Interviewer: The target is the ribonuclease VapC from an Omnitrophica bacterium, possibly just one domain of it: MIVLDTHVLIWLALIPGNLSKTASARISEESLAISAIAFLEIGHLLRKGRLKISATLTEFVNSLIETYEIEVIPLTPEIVEISIALLPEVNADPADRIIAASAIYLNAPLVTKDKNLRKAKIVSTVW

The starting antibody Fv, numbered sequentially along each chain, is: VH: EVQLVESGGGLVQPGGSLRLSCAASGFTYGLYGAHWVRQAPGKGLEWVASIYAIVGLTSYADSVKGRFTISADTSKNTAYLQMNSLRAEDTAVYYCARRGPRSSGVSFGGNAGFAYWGQGTLVTVSS VL: DIQMTQSPSSLSASVGDRVTITCRASQSIIYLLAWYQQKPGKAPKLLIYSASNLQSGVPSRFSGSRSGTDFTLTISSLQPEDFATYYCQQRNKKPWTFGQGTKVEIK

Co-folded model of the target and the binder:
Amino acid sequence: MIVLDTHVLIWLALIPGNLSKTASARISEESLAISAIAFLEIGHLLRKGRLKISATLTEFVNSLIETYEIEVIPLTPEIVEISIALLPEVNADPADRIIAASAIYLNAPLVTKDKNLRKAKIVSTVW
Amino acid sequence: EVQLVESGGGLVQPGGSLRLSCAASGFTYGLYGAHWVRQAPGKGLEWVASIYAIVGLTSYADSVKGRFTISADTSKNTAYLQMNSLRAEDTAVYYCARRGPRSSGVSFGGNAGFAYWGQGTLVTVSS
Amino acid sequence: DIQMTQSPSSLSASVGDRVTITCRASQSIIYLLAWYQQKPGKAPKLLIYSASNLQSGVPSRFSGSRSGTDFTLTISSLQPEDFATYYCQQRNKKPWTFGQGTKVEIK
């Protein structure tokens, strides 16, 4: 299993050429997971006009979940506790910490382009 | 109401070709991946191939890579398995399968097991 | 590839017995394991998904559990209709490998 960050999920759907060769290979081979918090991030991108799609948030996300058989990781007290413990080493917004915490909870790599997460030794990353 | 019907099995000589079909009703392949699983006589189950039609993503077991091609025609709601360079060890009942519905619970997106199966079609490869 | 090792290969039991079948993964598959029942001449039937979740329409005498890479299917009180072969399948990484099967025979 691998956990996708929000941008990786968006690129998989819309701009698969933005994925690294390593990320693309792992995505084709392994079961995929996303944090439910990624839905909030996509919603904010749509509201701000930074992401434009011809479908609703629900249609877009459900299509990806169905097509790629993606596991949705809920926000649990255990994941929240891990996300809080990442401070101050992961100085990211709450959503990025929750995504990293979800990967840690599952003992699964996080697929991310984020250089700070890739340099941090607190979560296994793939790019 | 979900039904999968395989066809196209038969007797073929080594090195020959067959094309299997899986006609679906009660859902559309545009929302679900199509999967082929085979079972040699008196043997266990083996996953063969999968296609996710919307994104054109295909995957194959190593035993069939380069010889088998999975495809789908969404206008006919039918998945296909083109089998070339057939060998005696390809003799099996071939099932098409689909994952179960996405869980609406707190924890799960789309990683259900194969809840729907066709009746199977027999492929016999012998001289 | 992830190897799935089932044990036993076969067993005989009486109606009313508690039956357990074990499946071991060669590496971590987290909870991404399914159990299937197959009767002769029929397609497999999904019993359990995600290690412990009972599929809709499956009797409550079937249950699944996980300890690390060891997975167990339990039939709490064996019924005559439970004569079948049982397969586990990992769904963590392609190829999605099955165990070799466990044949359950009613005495």

Designer: All the structures and binding effects we discuss are computed predictions, not measurements.

Interviewer: What does heavy-chain R102D do?

Designer: The predicted effect is strongly negative, so the starting design remains the parent sequence. In CDR-H3, the arginine lies against target I65 and forms a salt bridge with target E66. With aspartate, no reliable binding arrangement emerges. Putting a negative charge beside that glutamate probably turns attraction into repulsion.

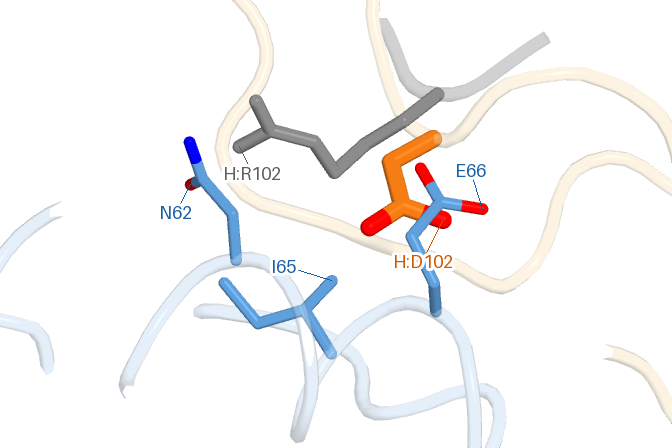
Heavy-chain R102D near target N62, I65 and E66, with the old side chain gray, the new one orange and target residues blue. Dashes in these pictures mark polar contacts in a single prediction; only those that persist from model to model count as bonds in the text.

Interviewer: How about heavy-chain Y32T with S107H?

Designer: This pair is expected to help, and both substitutions enter the parent sequence. In CDR-H1, the tyrosine only grazes target E66, whereas threonine settles against it. CDR-H3 position 107 stays peripheral, brushing target V72 and P74 instead of E71 and V72. Heavy-chain F108 gains contact with target I73 and T76, though heavy-chain R99 loses some contact with E66. The loops may fit better overall, but neither substitution can be credited alone.

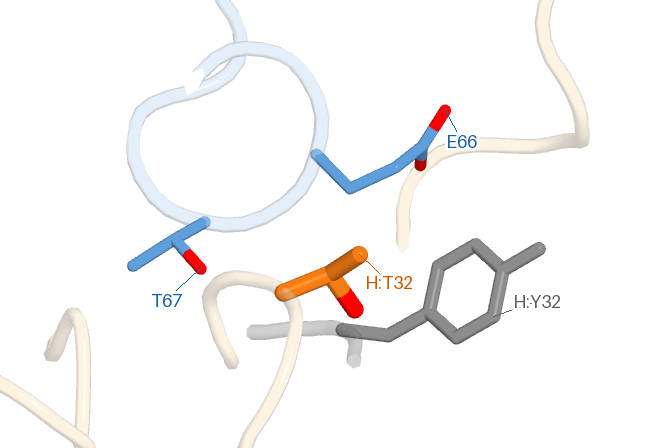
Heavy-chain Y32T with target E66 and T67.

Interviewer: What about heavy-chain L31D and T32Y with light-chain K94F?

Designer: They are predicted to be very harmful, and the complex cannot be placed with confidence. Heavy-chain L31 has no lasting contact to lose, but T32Y undoes the recent substitution beside target E66. In CDR-L3, K94 lies along target E29 and hydrogen bonds to the backbone of S28 and E29. Phenylalanine may suit that polar spot poorly, although any of the three could be responsible.

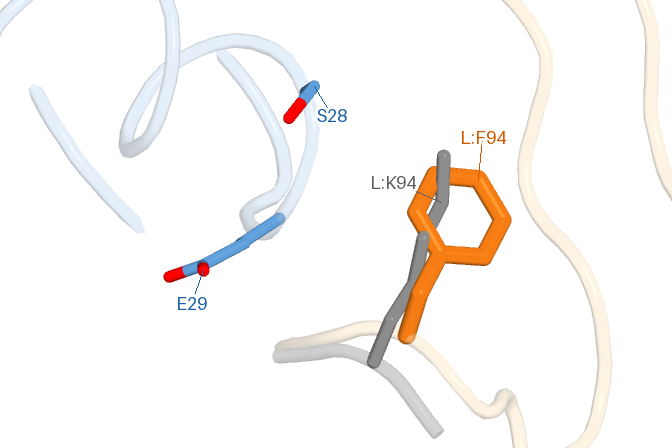
Light-chain K94F with target S28 and E29.

Interviewer: And heavy-chain L31W with light-chain I30L?

Designer: Expect them to hurt the predicted binding badly. Neither leucine nor tryptophan at heavy-chain 31 holds a steady contact. In CDR-L1, isoleucine touches target M1 and L106, while leucine keeps only M1, so branching may matter. CDR-H3 also loses contacts with target E69, P74 and T76. These changes do not reveal which substitution causes the drop.

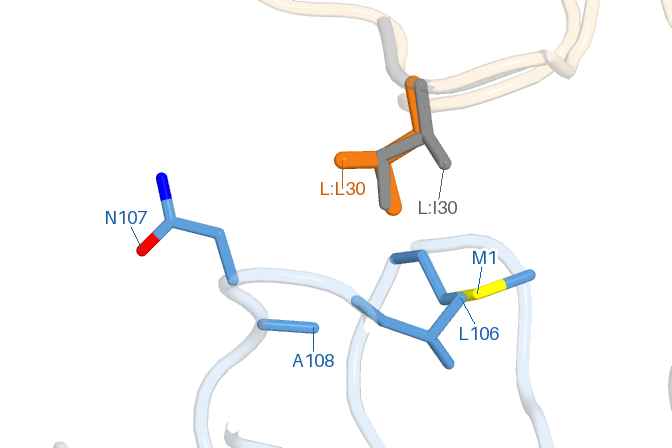
Light-chain I30L with target M1, L106, N107 and A108.

Interviewer: What happens with heavy-chain L57V and F108M?

Designer: The predicted effect is negative. Position 57 in CDR-H2 makes no consistent contact either way. F108, however, covers a largely hydrophobic patch of target I73, P74, T76, Y105 and L106, while methionine merely skims V72 and P74. Heavy-chain N111 also loses hydrogen bonds to the target backbone. A flexible chain plausibly covers this surface less well than a flat ring.

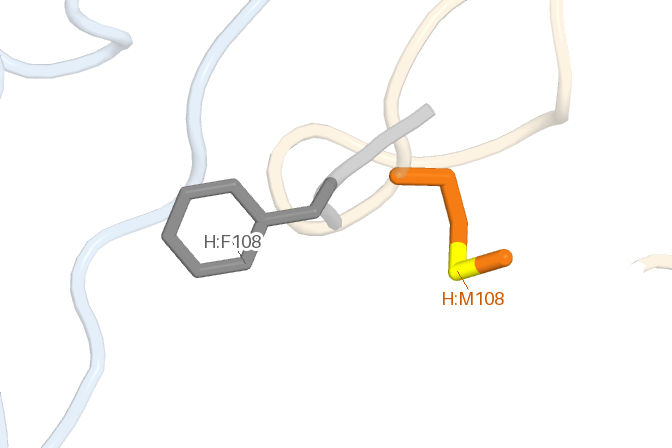
Heavy-chain F108M, with the old binder laid onto the new pose and no target residue close enough to draw.

Interviewer: Suppose the candidate has heavy-chain G33Y, V55T and F108D?

Designer: That combination is predicted to be harmless but no real improvement, so the parent sequence stays. Aspartate gives up the phenylalanine's whole patch. Meanwhile, tyrosine in CDR-H1 rests against target E66 and E69, where glycine hardly reaches E69, and threonine preserves valine's contact with target Y68. Gains and losses may be cancelling.

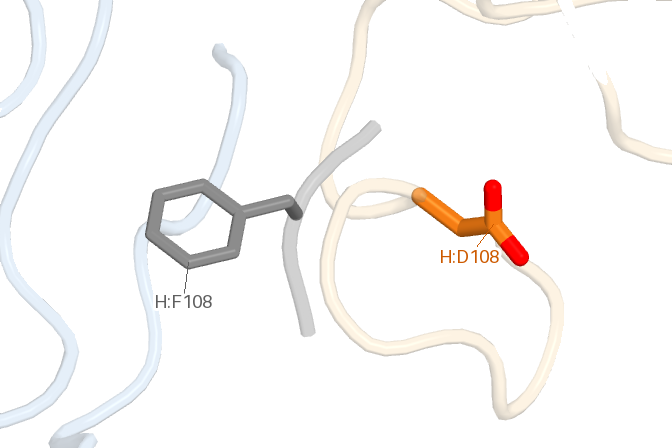
Heavy-chain F108D, with the old binder overlaid on the new pose and no target residue near enough to show.

Interviewer: What of heavy-chain V55L and R102Y with light-chain W96F?

Designer: Their predicted effect is positive, and all three join the parent sequence. The longer leucine in CDR-H2 reaches target P16 as well as Y68. In this parent, R102 lies on target I65 and V72 and bonds to the I70 backbone, without its earlier salt bridge. Tyrosine keeps that packing, adds E71 and bonds to the V72 backbone instead. A ring with a hydroxyl seems suited to nonpolar side chains beside exposed backbone. Light-chain 96 remains marginal, and the credit cannot be divided.

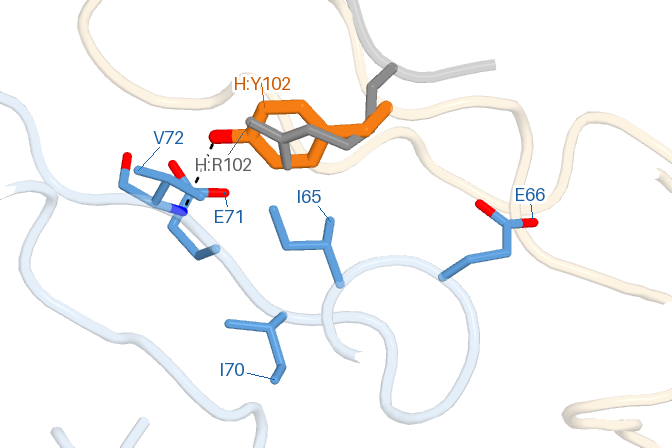
Heavy-chain R102Y with target I65, E66, I70, E71 and V72.

Interviewer: How do heavy-chain Y29K and Y102T fare?

Designer: They are expected to hurt a great deal. Y29 in CDR-H1 sits against target S63 and E66, and lysine retains only E66. Threonine at 102 touches only target I65, apparently too short to reach V72 and its backbone. Heavy-chain F108 also slips off target P74, T76 and Y105.

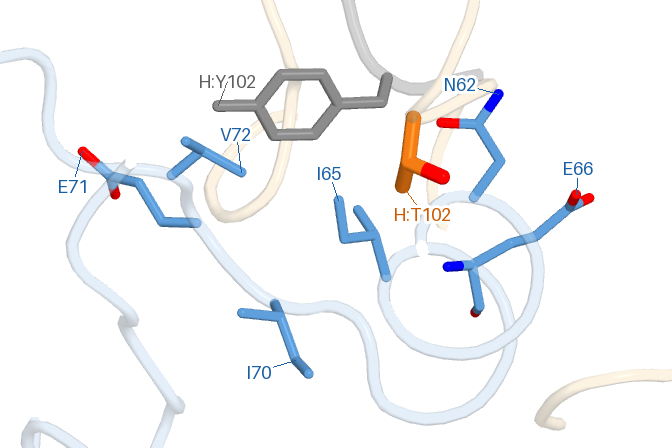
Heavy-chain Y102T with target N62, I65, E66, I70, E71 and V72.

Interviewer: And heavy-chain Y29G with F108W?

Designer: This candidate is predicted to be very harmful. Glycine forfeits the tyrosine's contacts with target S63 and E66. Tryptophan leaves the patch around target P74 and meets V72 instead, perhaps because it is too bulky for the original site. Heavy-chain Y102 loses its hydrogen bond, and light-chain R91 its salt bridge with target E69, suggesting a wider disturbance.

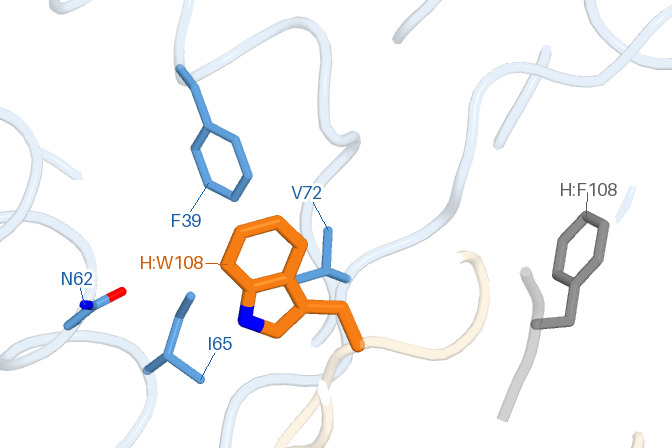
Heavy-chain F108W, with the old binder laid onto the new pose, near target F39, N62, I65 and V72.

Interviewer: What does heavy-chain G33Y do alone?

Designer: It is predicted to be helpful and becomes part of the parent sequence. Glycine has no steady contact here, while tyrosine lies against target E66 and E69 and hydrogen bonds to E66. It appears to fill unused space while giving a carboxylate a partner. This also supports the idea that it offset F108D earlier.

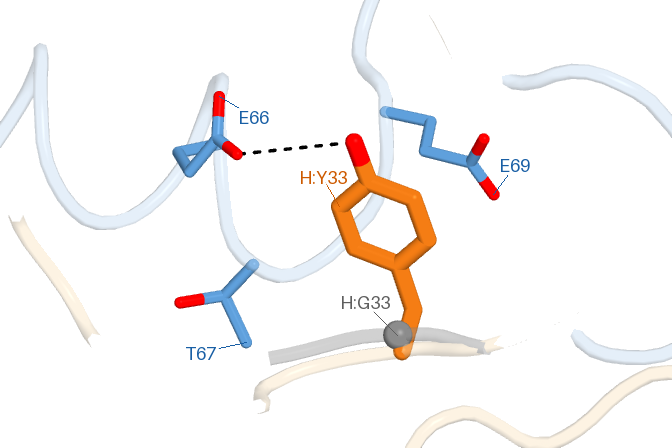
Heavy-chain G33Y with target E66, T67 and E69.

Interviewer: What about heavy-chain N111D with light-chain K94L?

Designer: The predicted effect is sharply negative. N111 in CDR-H3 donates a hydrogen bond to the target E69 backbone and nestles against E71. Aspartate keeps only its own backbone's bond to E71; its side chain cannot donate and brings negative charge near glutamates. Leucine retains the lysine's contacts with target E29 but loses the bond to the S28 backbone. Either loss could matter.

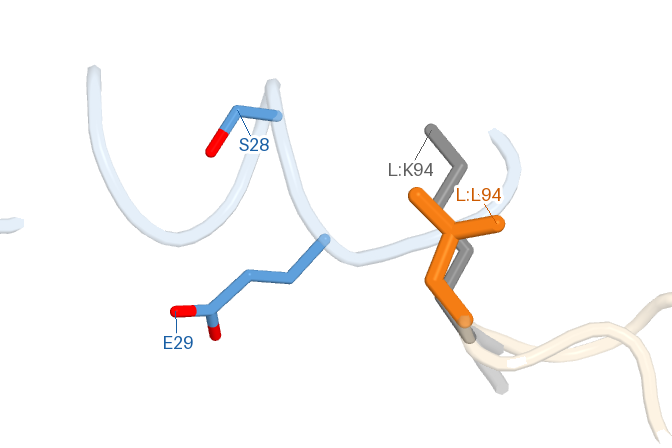
Light-chain K94L with target S28 and E29.

Interviewer: How does the candidate with heavy-chain Y33L and Y102H compare?

Designer: It is expected to hurt. Leucine touches target T67 and E69 but has no hydroxyl to bond with E66. Histidine still meets target I65 and V72, yet misses the V72 backbone bond. Both positions keep some packing and lose a hydrogen bond, which suggests the tyrosines offer more than bulk.

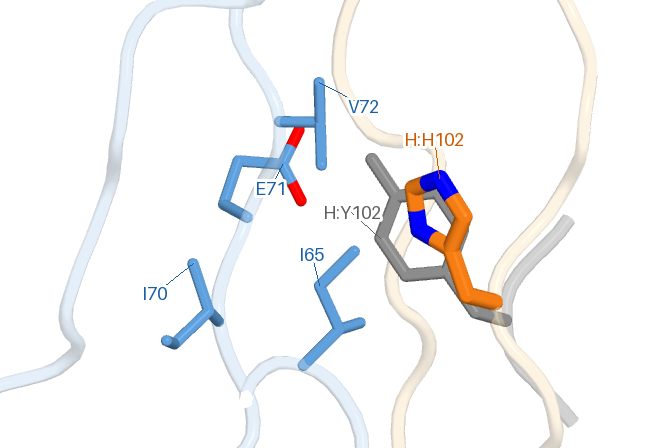
Heavy-chain Y102H with target I65, I70, E71 and V72.

Interviewer: And heavy-chain T32S?

Designer: It is predicted to be harmless, with essentially no change, and the parent sequence keeps threonine. Both residues rest against target T67 in this background, so threonine's methyl group seems dispensable.

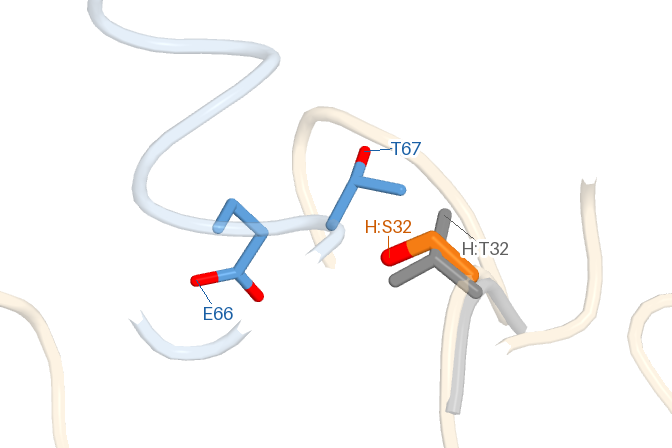
Heavy-chain T32S with target E66 and T67.

Interviewer: What happens with light-chain Y31N and L32W?

Designer: These CDR-L1 substitutions are expected to hurt severely. Y31 lies against target E71 and hydrogen bonds to it, whereas the shorter asparagine makes no stable contact. Tryptophan keeps leucine's contact with target M1 and adds E71, and heavy-chain R99 gains a salt bridge to E71. However, heavy-chain G109 loses its bond to that glutamate, and contacts with target T67 and T76 disappear. The new contacts apparently do not make up for those lost.

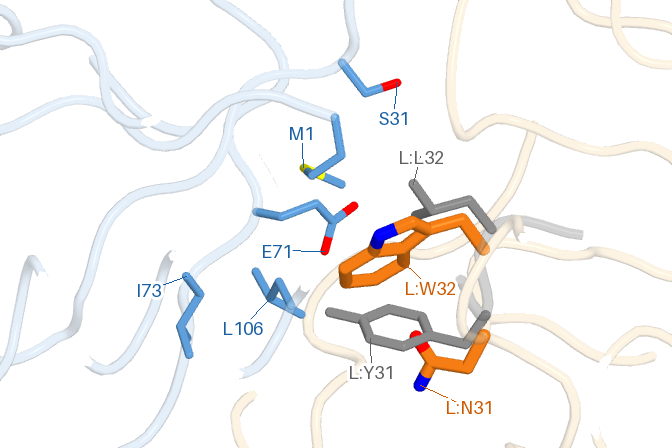
Light-chain L32W and Y31N with target M1, S31, E71, I73 and L106.

Interviewer: Which design is best overall?

Designer: The one carrying heavy-chain Y32T, G33Y, V55L, R102Y and S107H with light-chain W96F. It is predicted to be far better than the start, with a confidently modelled interface: VH: EVQLVESGGGLVQPGGSLRLSCAASGFTYGLTYAHWVRQAPGKGLEWVASIYAILGLTSYADSVKGRFTISADTSKNTAYLQMNSLRAEDTAVYYCARRGPYSSGVHFGGNAGFAYWGQGTLVTVSS VL: DIQMTQSPSSLSASVGDRVTITCRASQSIIYLLAWYQQKPGKAPKLLIYSASNLQSGVPSRFSGSRSGTDFTLTISSLQPEDFATYYCQQRNKKPFTFGQGTKVEIK

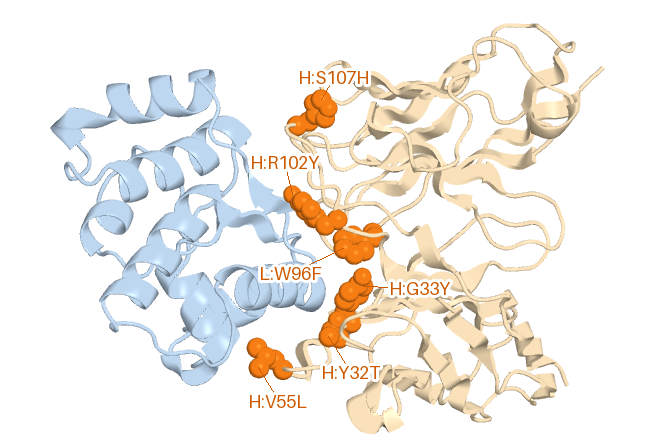
The whole final complex, with the target pale blue, the binder pale orange and side chains that differ from the start as orange spheres.

Interviewer: So what does this target want from a binder?

Designer: The predictions favor hydrogen-bond donors and positive charges around target E66, E69 and E71. Heavy-chain Y33, H35, R98, R99 and N111 and light-chain Y31 and R91 supply them, and Y33 is the one gain demonstrated in isolation. Around that core, they favor tyrosines at heavy-chain 29 and 102, a small residue at 32, leucine at 55 against target P16 and Y68, and phenylalanine at 108 on the patch around target P74. Light-chain I30 and L32 cover target M1, while light-chain N92 and K94 bond to the target backbone.

They argue against aspartate close to the glutamates, against removing the contacting tyrosines, and against hydrophobic replacements for light-chain K94. Most of those warnings come from combined substitutions, so they are less certain for any single position.